Substitutions in a minibinder against nucleoside 2-deoxyribosyltransferase

The target is nucleoside 2-deoxyribosyltransferase from the Bacillus cereus group.

Target sequence: MAYENTGAKKIYLASPFFCEEEIERVAFMEKVLREQGFDVFSPREHQFDQYELFSKEWREVVYLNDMKHLMEADMVVAIYDGEGEGSDQGTIFEVGAGIVAGKFVIVFTEKHDGINLMLTDSCHAFLKGRQEALDYDWKNLPTNYWHGGVR

Starting binder sequence: NNKKEKHREFAIELITDIIELVEIAIKKQRKAREDNKGGDPKKTRRINFAISALEGFLSALQERLKELGQ

In silico complex, binder last:
Amino acid sequence: MAYENTGAKKIYLASPFFCEEEIERVAFMEKVLREQGFDVFSPREHQFDQYELFSKEWREVVYLNDMKHLMEADMVVAIYDGEGEGSDQGTIFEVGAGIVAGKFVIVFTEKHDGINLMLTDSCHAFLKGRQEALDYDWKNLPTNYWHGGVR
Amino acid sequence: NNKKEKHREFAIELITDIIELVEIAIKKQRKAREDNKGGDPKKTRRINFAISALEGFLSALQERLKELGQ
Repeated sequence: MAYENTGAKKIYLASPFFCEEEIERVAFMEKVLREQGFDVFSPREHQFDQYELFSKEWREVVYLNDMKHLMEADMVVAIYDGEGEGSDQGTIFEVGAGIVAGKFVIVFTEKHDGINLMLTDSCHAFLKGRQEALDYDWKNLPTNYWHGGVR
Repeated sequence: NNKKEKHREFAIELITDIIELVEIAIKKQRKAREDNKGGDPKKTRRINFAISALEGFLSALQERLKELGQ
């Protein structure tokens, strides 16, 4: 008999996906996490086409569904990088919600040498660049404090 | 109409699930606070902030649920 372990930990993957750069970056992380065996909720994979885009109904369902999965998750993985030099405000909101909800929060960046102090002083692990994300001990989830610039 | 009723039913389902999850989170934080009794006061202040924020979120969810039940 082949039973699969269905106790794989759940991850909420917080990331913007509004352009090709952002989509490619979140797809990289989706792949990394799924190859490690995690049950990943990635918001870009869950569309609500039955509602008109940006309608009140669409906005409420998207918000509620994302918050439900964030609250269900064992941990949050957040991609700090947005388009250009900024960070996505929605992703940063989700980091804050994860911290308040008691989740283990991992922050990934490949574009920034400095991270805002609200994240560096609250989040549990920071991964700078794709090699660090590949090398991270996803099985044991060690803390990994930020050693770069702080803003 | 039928689209509004389907949205209402789905929103109620989502809010109900979130409320349960938030209540669990509050219980965990209260346990952590009790376990830190006499410990680092900075940790206690952080836990108190988290509980207050979760209670506010719970209240907002409950109010929206009440609105949807009308």

All structures and outcomes here are predicted by a model rather than measured, and real binding may differ.

1. With H7R and L54D together, the binder ranks far lower than the starting design, which remains the reference. In the binder's first helix, His7 lies against target Glu57 and hydrogen-bonds to Glu60; in its second, Leu54 rests on target Val100. The variant cannot be placed reliably on the target, so its contacts are unknown. A carboxylate beside the nonpolar valine is a plausible cost, but either substitution could be responsible.

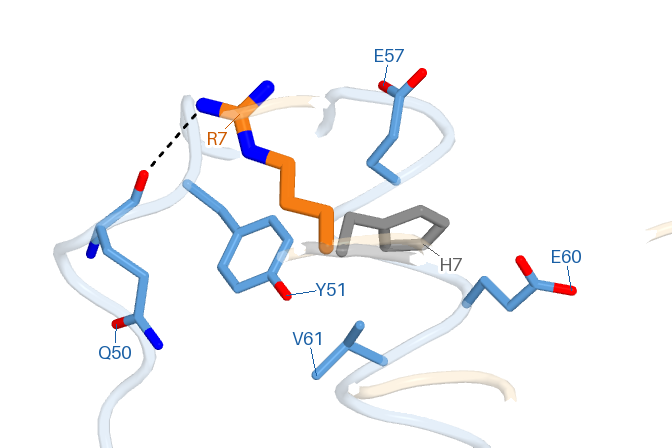
H7R, with the old side chain in gray, the new one in orange, and target Gln50, Tyr51, Glu57, Glu60 and Val61 in blue. Each close-up shows one of several predicted models, with close polar atoms joined by dashes; the text follows the consensus of the predictions, so the two can differ.

2. D17S leaves predicted binding about the same and is not kept. Binder Asp17 forms a salt bridge with target Lys68, while serine touches the lysine without pairing with its charge. The bridge appears to add little, perhaps because water competes for both partners.

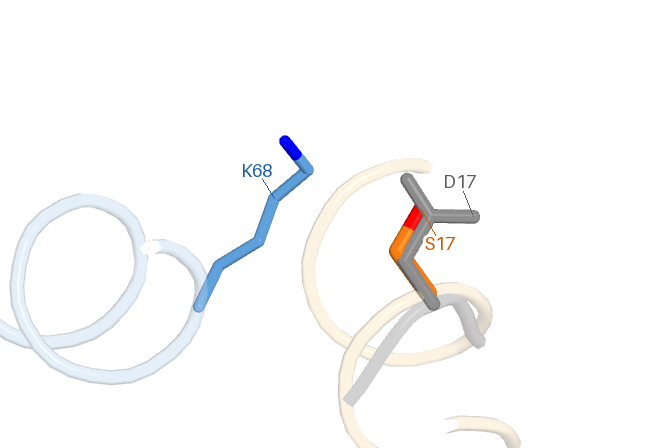
D17S beside target Lys68.

3. R64Y ranks worse, and the reference stands. Arg64, in the binder's second helix, forms a salt bridge with target Glu60. Tyrosine leans on that glutamate and hydrogen-bonds to it, and binder Ile18 gains contact with target Met67. These neutral interactions seem an incomplete replacement for the arginine's charge pair.

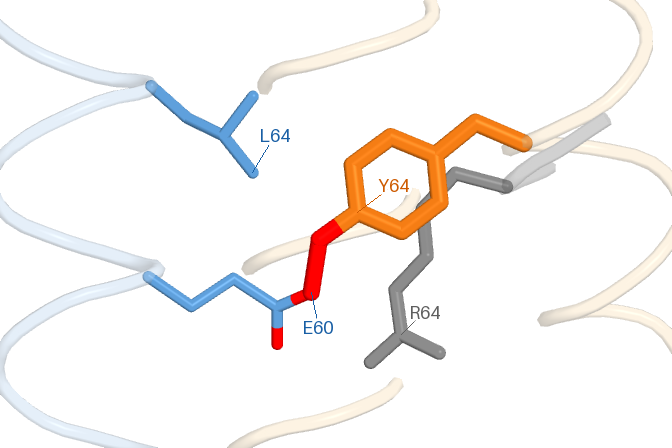
R64Y near target Glu60 and Leu64.

4. Predicted binding is weaker with I18E, which is dropped. Ile18, midway along the binder's first helix, sits against target Leu64 and Lys68. Glutamate keeps the lysine contact, though without a salt bridge, and trades target Leu64 for Met67. It probably pays a price for bringing charge into a largely nonpolar patch.

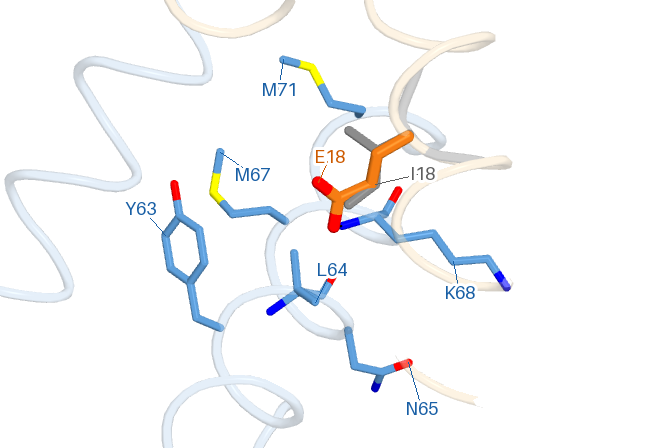
I18E among target Leu64, Met67, Lys68 and Met71.

5. The pair F10W and R64E ranks far lower and is discarded. Binder Phe10 contacts target Phe48 and Val61; tryptophan keeps both and extends to Gln50 and Tyr51, while binder His7 gains a hydrogen bond to that tyrosine. Binder Glu64, however, replaces the salt bridge to target Glu60 with two neighbouring negative charges. Repulsion is the likelier cause, although this round does not separate the substitutions.

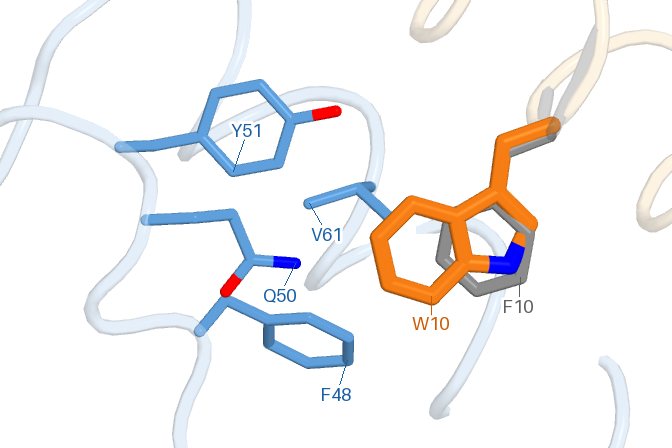
F10W with target Phe48, Gln50, Tyr51 and Val61.

6. The design with A11V and A50S is expected to be a stronger binder and becomes the reference. Binder Ala11 only grazes target Glu60 and Leu64, whereas the larger valine settles against both. At binder position 50, serine turns a faint contact with target Val100 into a hydrogen bond to its backbone. Binder His7 also gains a hydrogen bond to target Tyr51. Better filling of space, the new bonds or both could account for the gain.

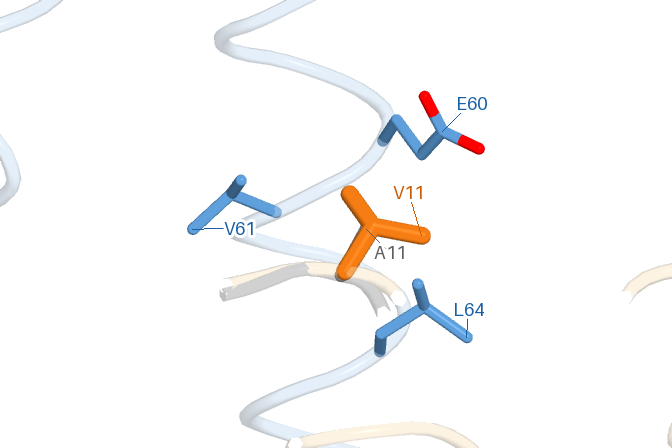
A11V next to target Glu60, Val61 and Leu64.

7. Adding Q29Y ranks higher still, so the reference now carries Val11, Tyr29 and Ser50. Gln29, late in the binder's first helix, hardly reaches target Gly102. Tyrosine lies on target Ala101 and hydrogen-bonds to the backbone of Val100 and Gly102, where a helix gives way to a loop. Helix ends often leave backbone groups free for a hydroxyl to engage. The gain comes even though binder Ser50 loses its bond to target Val100 and binder Leu21 loses contact with target Lys68.

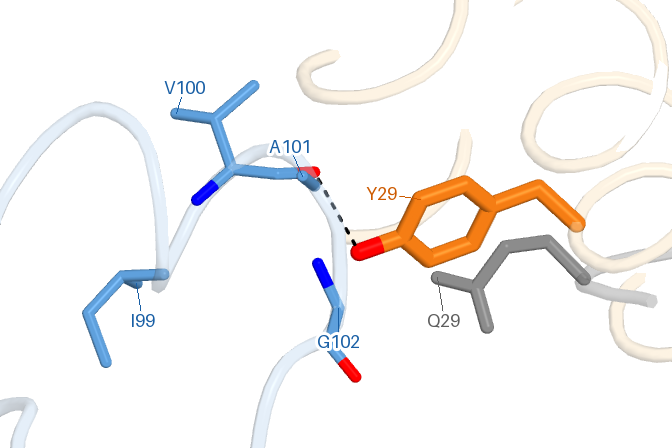
Q29Y beside target Ile99, Val100, Ala101 and Gly102.

8. L21K with R64K makes predicted binding much weaker, and neither is kept. Binder Lys21 touches target Met71 and Glu72 as leucine does, and binder Lys64 retains the salt bridge to target Glu60. Binder Ile18 and Tyr29 even add packing against target Met67 and Gly102, respectively. The contacts do not explain the drop; a charge against the methionine or the loss of arginine's broad guanidinium group might contribute.

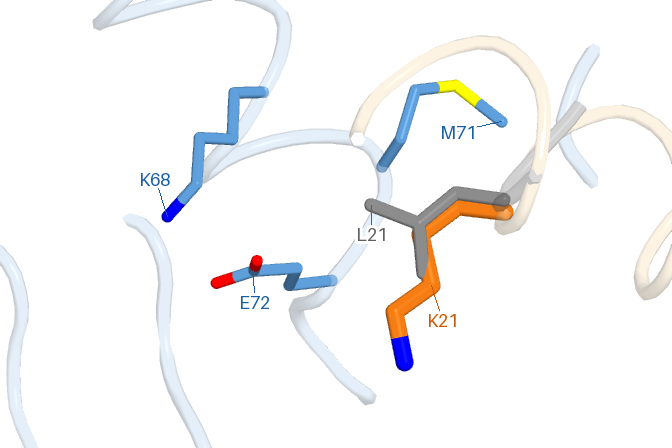
L21K near target Lys68, Met71 and Glu72.

9. Y29H ranks lower, so tyrosine stays. Histidine only skims target Val100, Ala101 and Gly102, without the backbone hydrogen bonds, and binder Leu14 loses contact with target Asn65. The smaller ring is probably too short to put a polar group where the tyrosine hydroxyl sits.

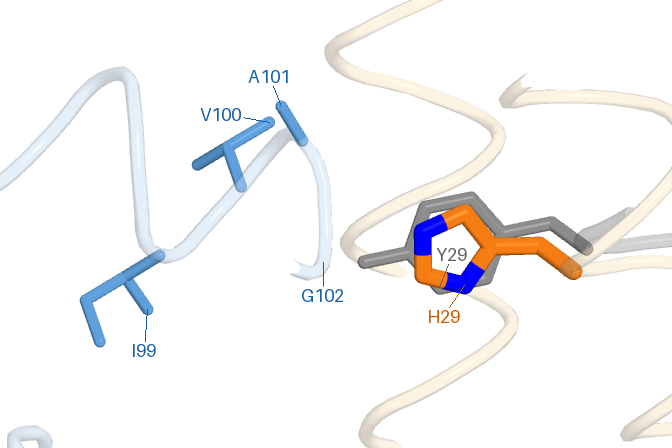
Y29H with target Ile99, Val100, Ala101 and Gly102.

10. The L21M variant is expected to be a weaker binder and is set aside. Methionine keeps leucine's contacts with target Met71 and Glu72, and binder Ile18 picks up target Met67, so no lost contact accounts for the result. Since both side chains are nonpolar, leucine's shape or lower flexibility may matter.

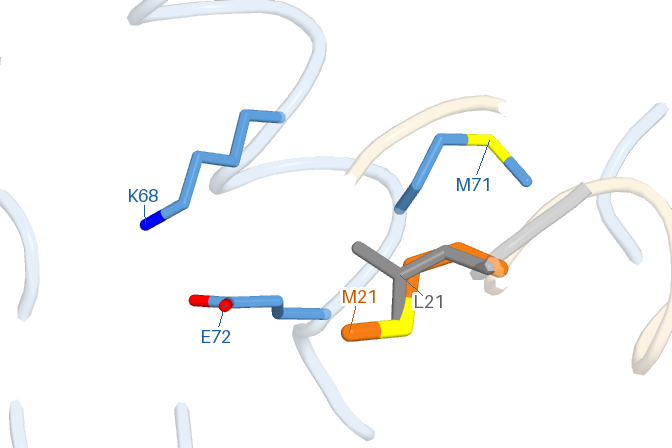
L21M beside target Lys68, Met71 and Glu72.

11. N2D ranks level with the reference and is not adopted. Position 2 lies at the start of the binder's first helix, where neither asparagine nor aspartate makes lasting contact with the target, consistent with the lack of effect.

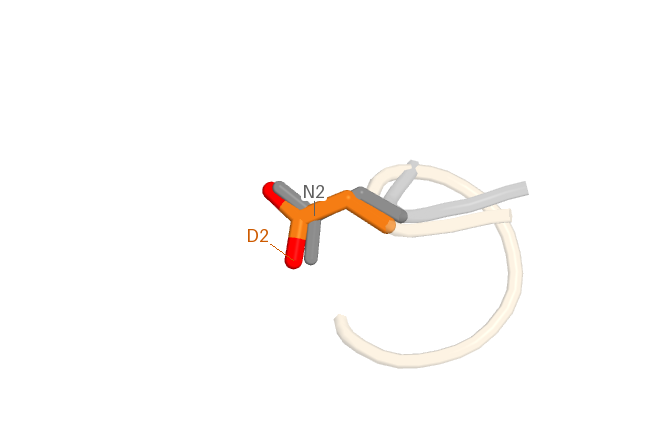
N2D, with no target residue near enough to draw.

12. Together, L21I and A53T rank far worse, leaving the reference unchanged. Binder Ile21 still meets target Met71 and Glu72, and Thr53 in the binder's second helix presses on target Val100, which alanine only brushes. The contacts offer no clear cause. Both new residues are beta-branched and suit helices less well than those they replace, so either could disturb the fit.

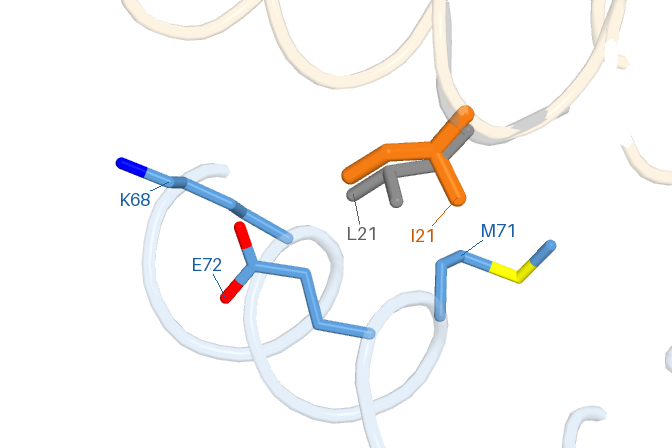
L21I next to target Lys68, Met71 and Glu72.

13. Predicted binding is essentially unchanged by F10Y and F57Y, and the reference keeps both phenylalanines. Binder Tyr10 preserves the contacts with target Phe48 and Val61, and binder Tyr57 the contact with target Met67. The rings seem to do the same job as before, and the hydroxyls find no hydrogen-bond partner on the target.

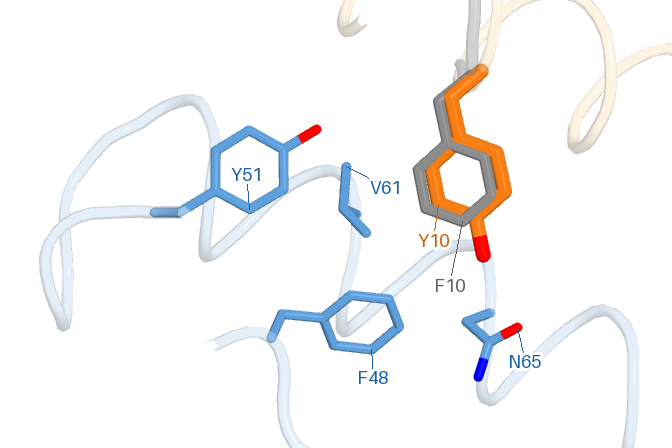
F10Y among target Phe48, Tyr51, Val61 and Asn65.

14. I18Y ranks much lower and is dropped. Where isoleucine contacts target Leu64 and Lys68, tyrosine spreads over Leu64, Met67 and Met71. Binder Phe57 loses target Met67, while binder Leu14 and Leu21 gain target Val61 and Lys68, respectively. This reshuffling suggests that the ring is too bulky for the centre of the interface.

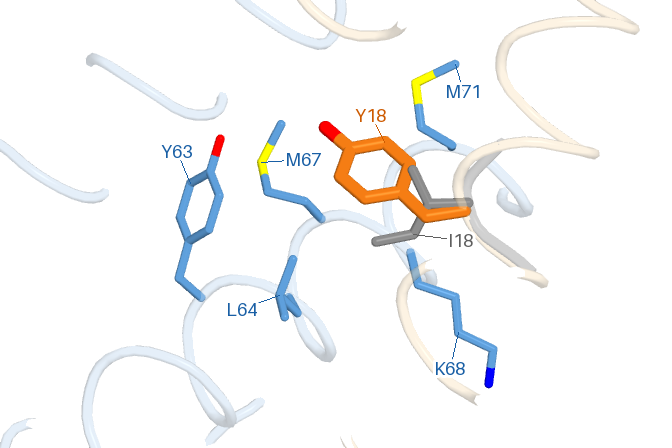
I18Y with target Tyr63, Leu64, Met67, Lys68 and Met71.

15. With Y29R, predicted binding is weaker, and the reference holds. Arginine finds no stable partner, giving up tyrosine's contacts with target Val100, Ala101 and Gly102, and binder Leu14 loses target Asn65. Binder Ser50 regains its bond to target Val100 and binder Leu21 its contact with target Lys68, apparently without compensating. Alongside glutamine and histidine, this suggests that the site favors tyrosine's combination of reach and rigidity.

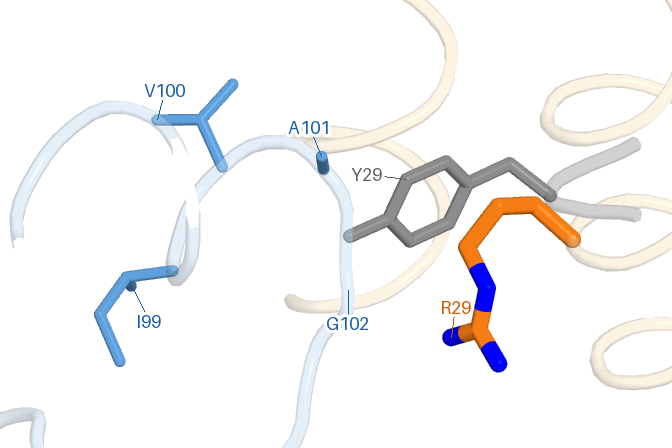
Y29R near target Ile99, Val100, Ala101 and Gly102.

16. F10L ranks about the same and is not carried forward. Leucine keeps the contact with target Val61 but gives up the one with target Phe48. An aromatic ring thus seems dispensable here when a nonpolar side chain still covers the valine.

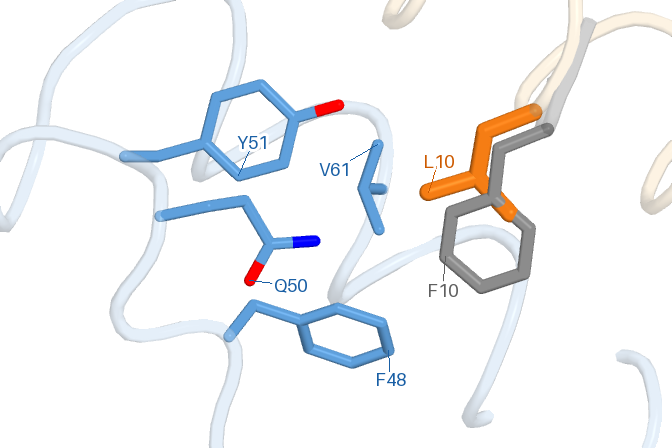
F10L beside target Phe48, Gln50, Tyr51 and Val61.

17. The variant with V22L and F49L is expected to be a much weaker binder and is discarded. Binder Leu22 rests on target Met71 as valine does, while Leu49, in the binder's second helix, loses phenylalanine's marginal contact with target Val100. Such small changes do not explain the fall. Crowding at position 22 or altered packing within the binder is possible.

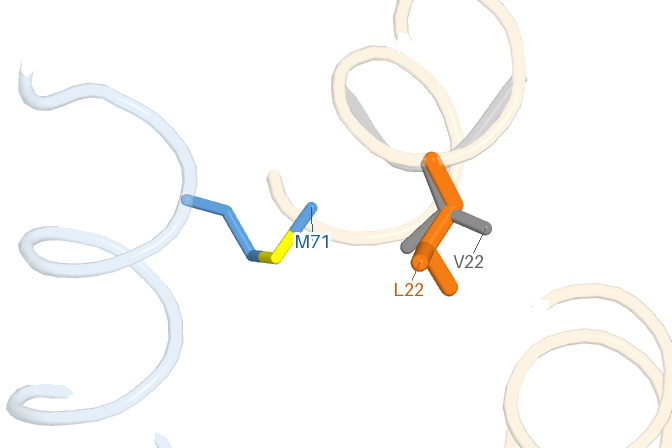
V22L next to target Met71.

18. L54K ranks far lower and is not kept. In the reference, binder Leu54 makes only light contact with target Met71 and Val100, and lysine is similarly loose against target Val100 and Ala101. Binder Tyr29, however, loses its hydrogen bonds to the backbone of target Val100 and Gly102. A charge here probably unsettles that neighbouring site, which also fits the result with aspartate in round 1.

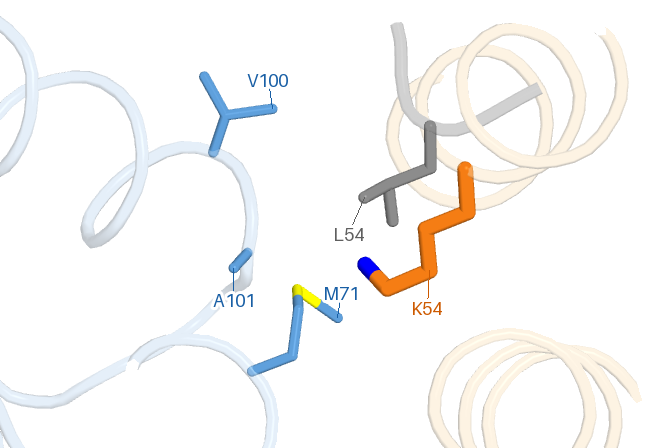
L54K near target Met71, Val100 and Ala101.

The best design is the reference from round 7, carrying A11V, Q29Y and A50S. It ranks far higher than the starting design, and its interface is predicted with confidence.

Final binder sequence: NNKKEKHREFVIELITDIIELVEIAIKKYRKAREDNKGGDPKKTRRINFSISALEGFLSALQERLKELGQ

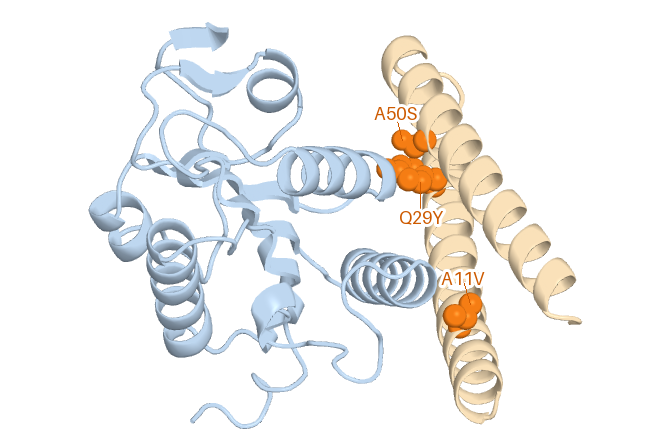
The final complex, with the target in pale blue, the binder in pale orange, and the A11V, Q29Y and A50S side chains as orange spheres.

The predictions favor a closely fitted nonpolar face along the target helix that bears Val61, Leu64, Met67 and Met71. Binder Phe10, Val11, Leu14, Ile15, Ile18, Leu21, Val22 and Phe57 supply it, though the benefit of Val11 is seen only together with Ser50. Position 18 prefers isoleucine to a charge or a large ring, and position 21 prefers leucine even to methionine. Position 10 is more tolerant, accepting leucine or, alongside F57Y, tyrosine.

Polar anchors are favored at both ends of this face. At one, binder His7 and Arg64 engage target Glu60; at the other, binder Tyr29 reaches the backbone of target Val100 and Gly102, as glutamine, histidine and arginine fail to do with hydrogen bonds. The salt bridge from binder Asp17 to target Lys68 appears optional. The predictions argue against charge at binder positions 18 and 54, extra bulk at 18, and probably an acid facing target Glu60.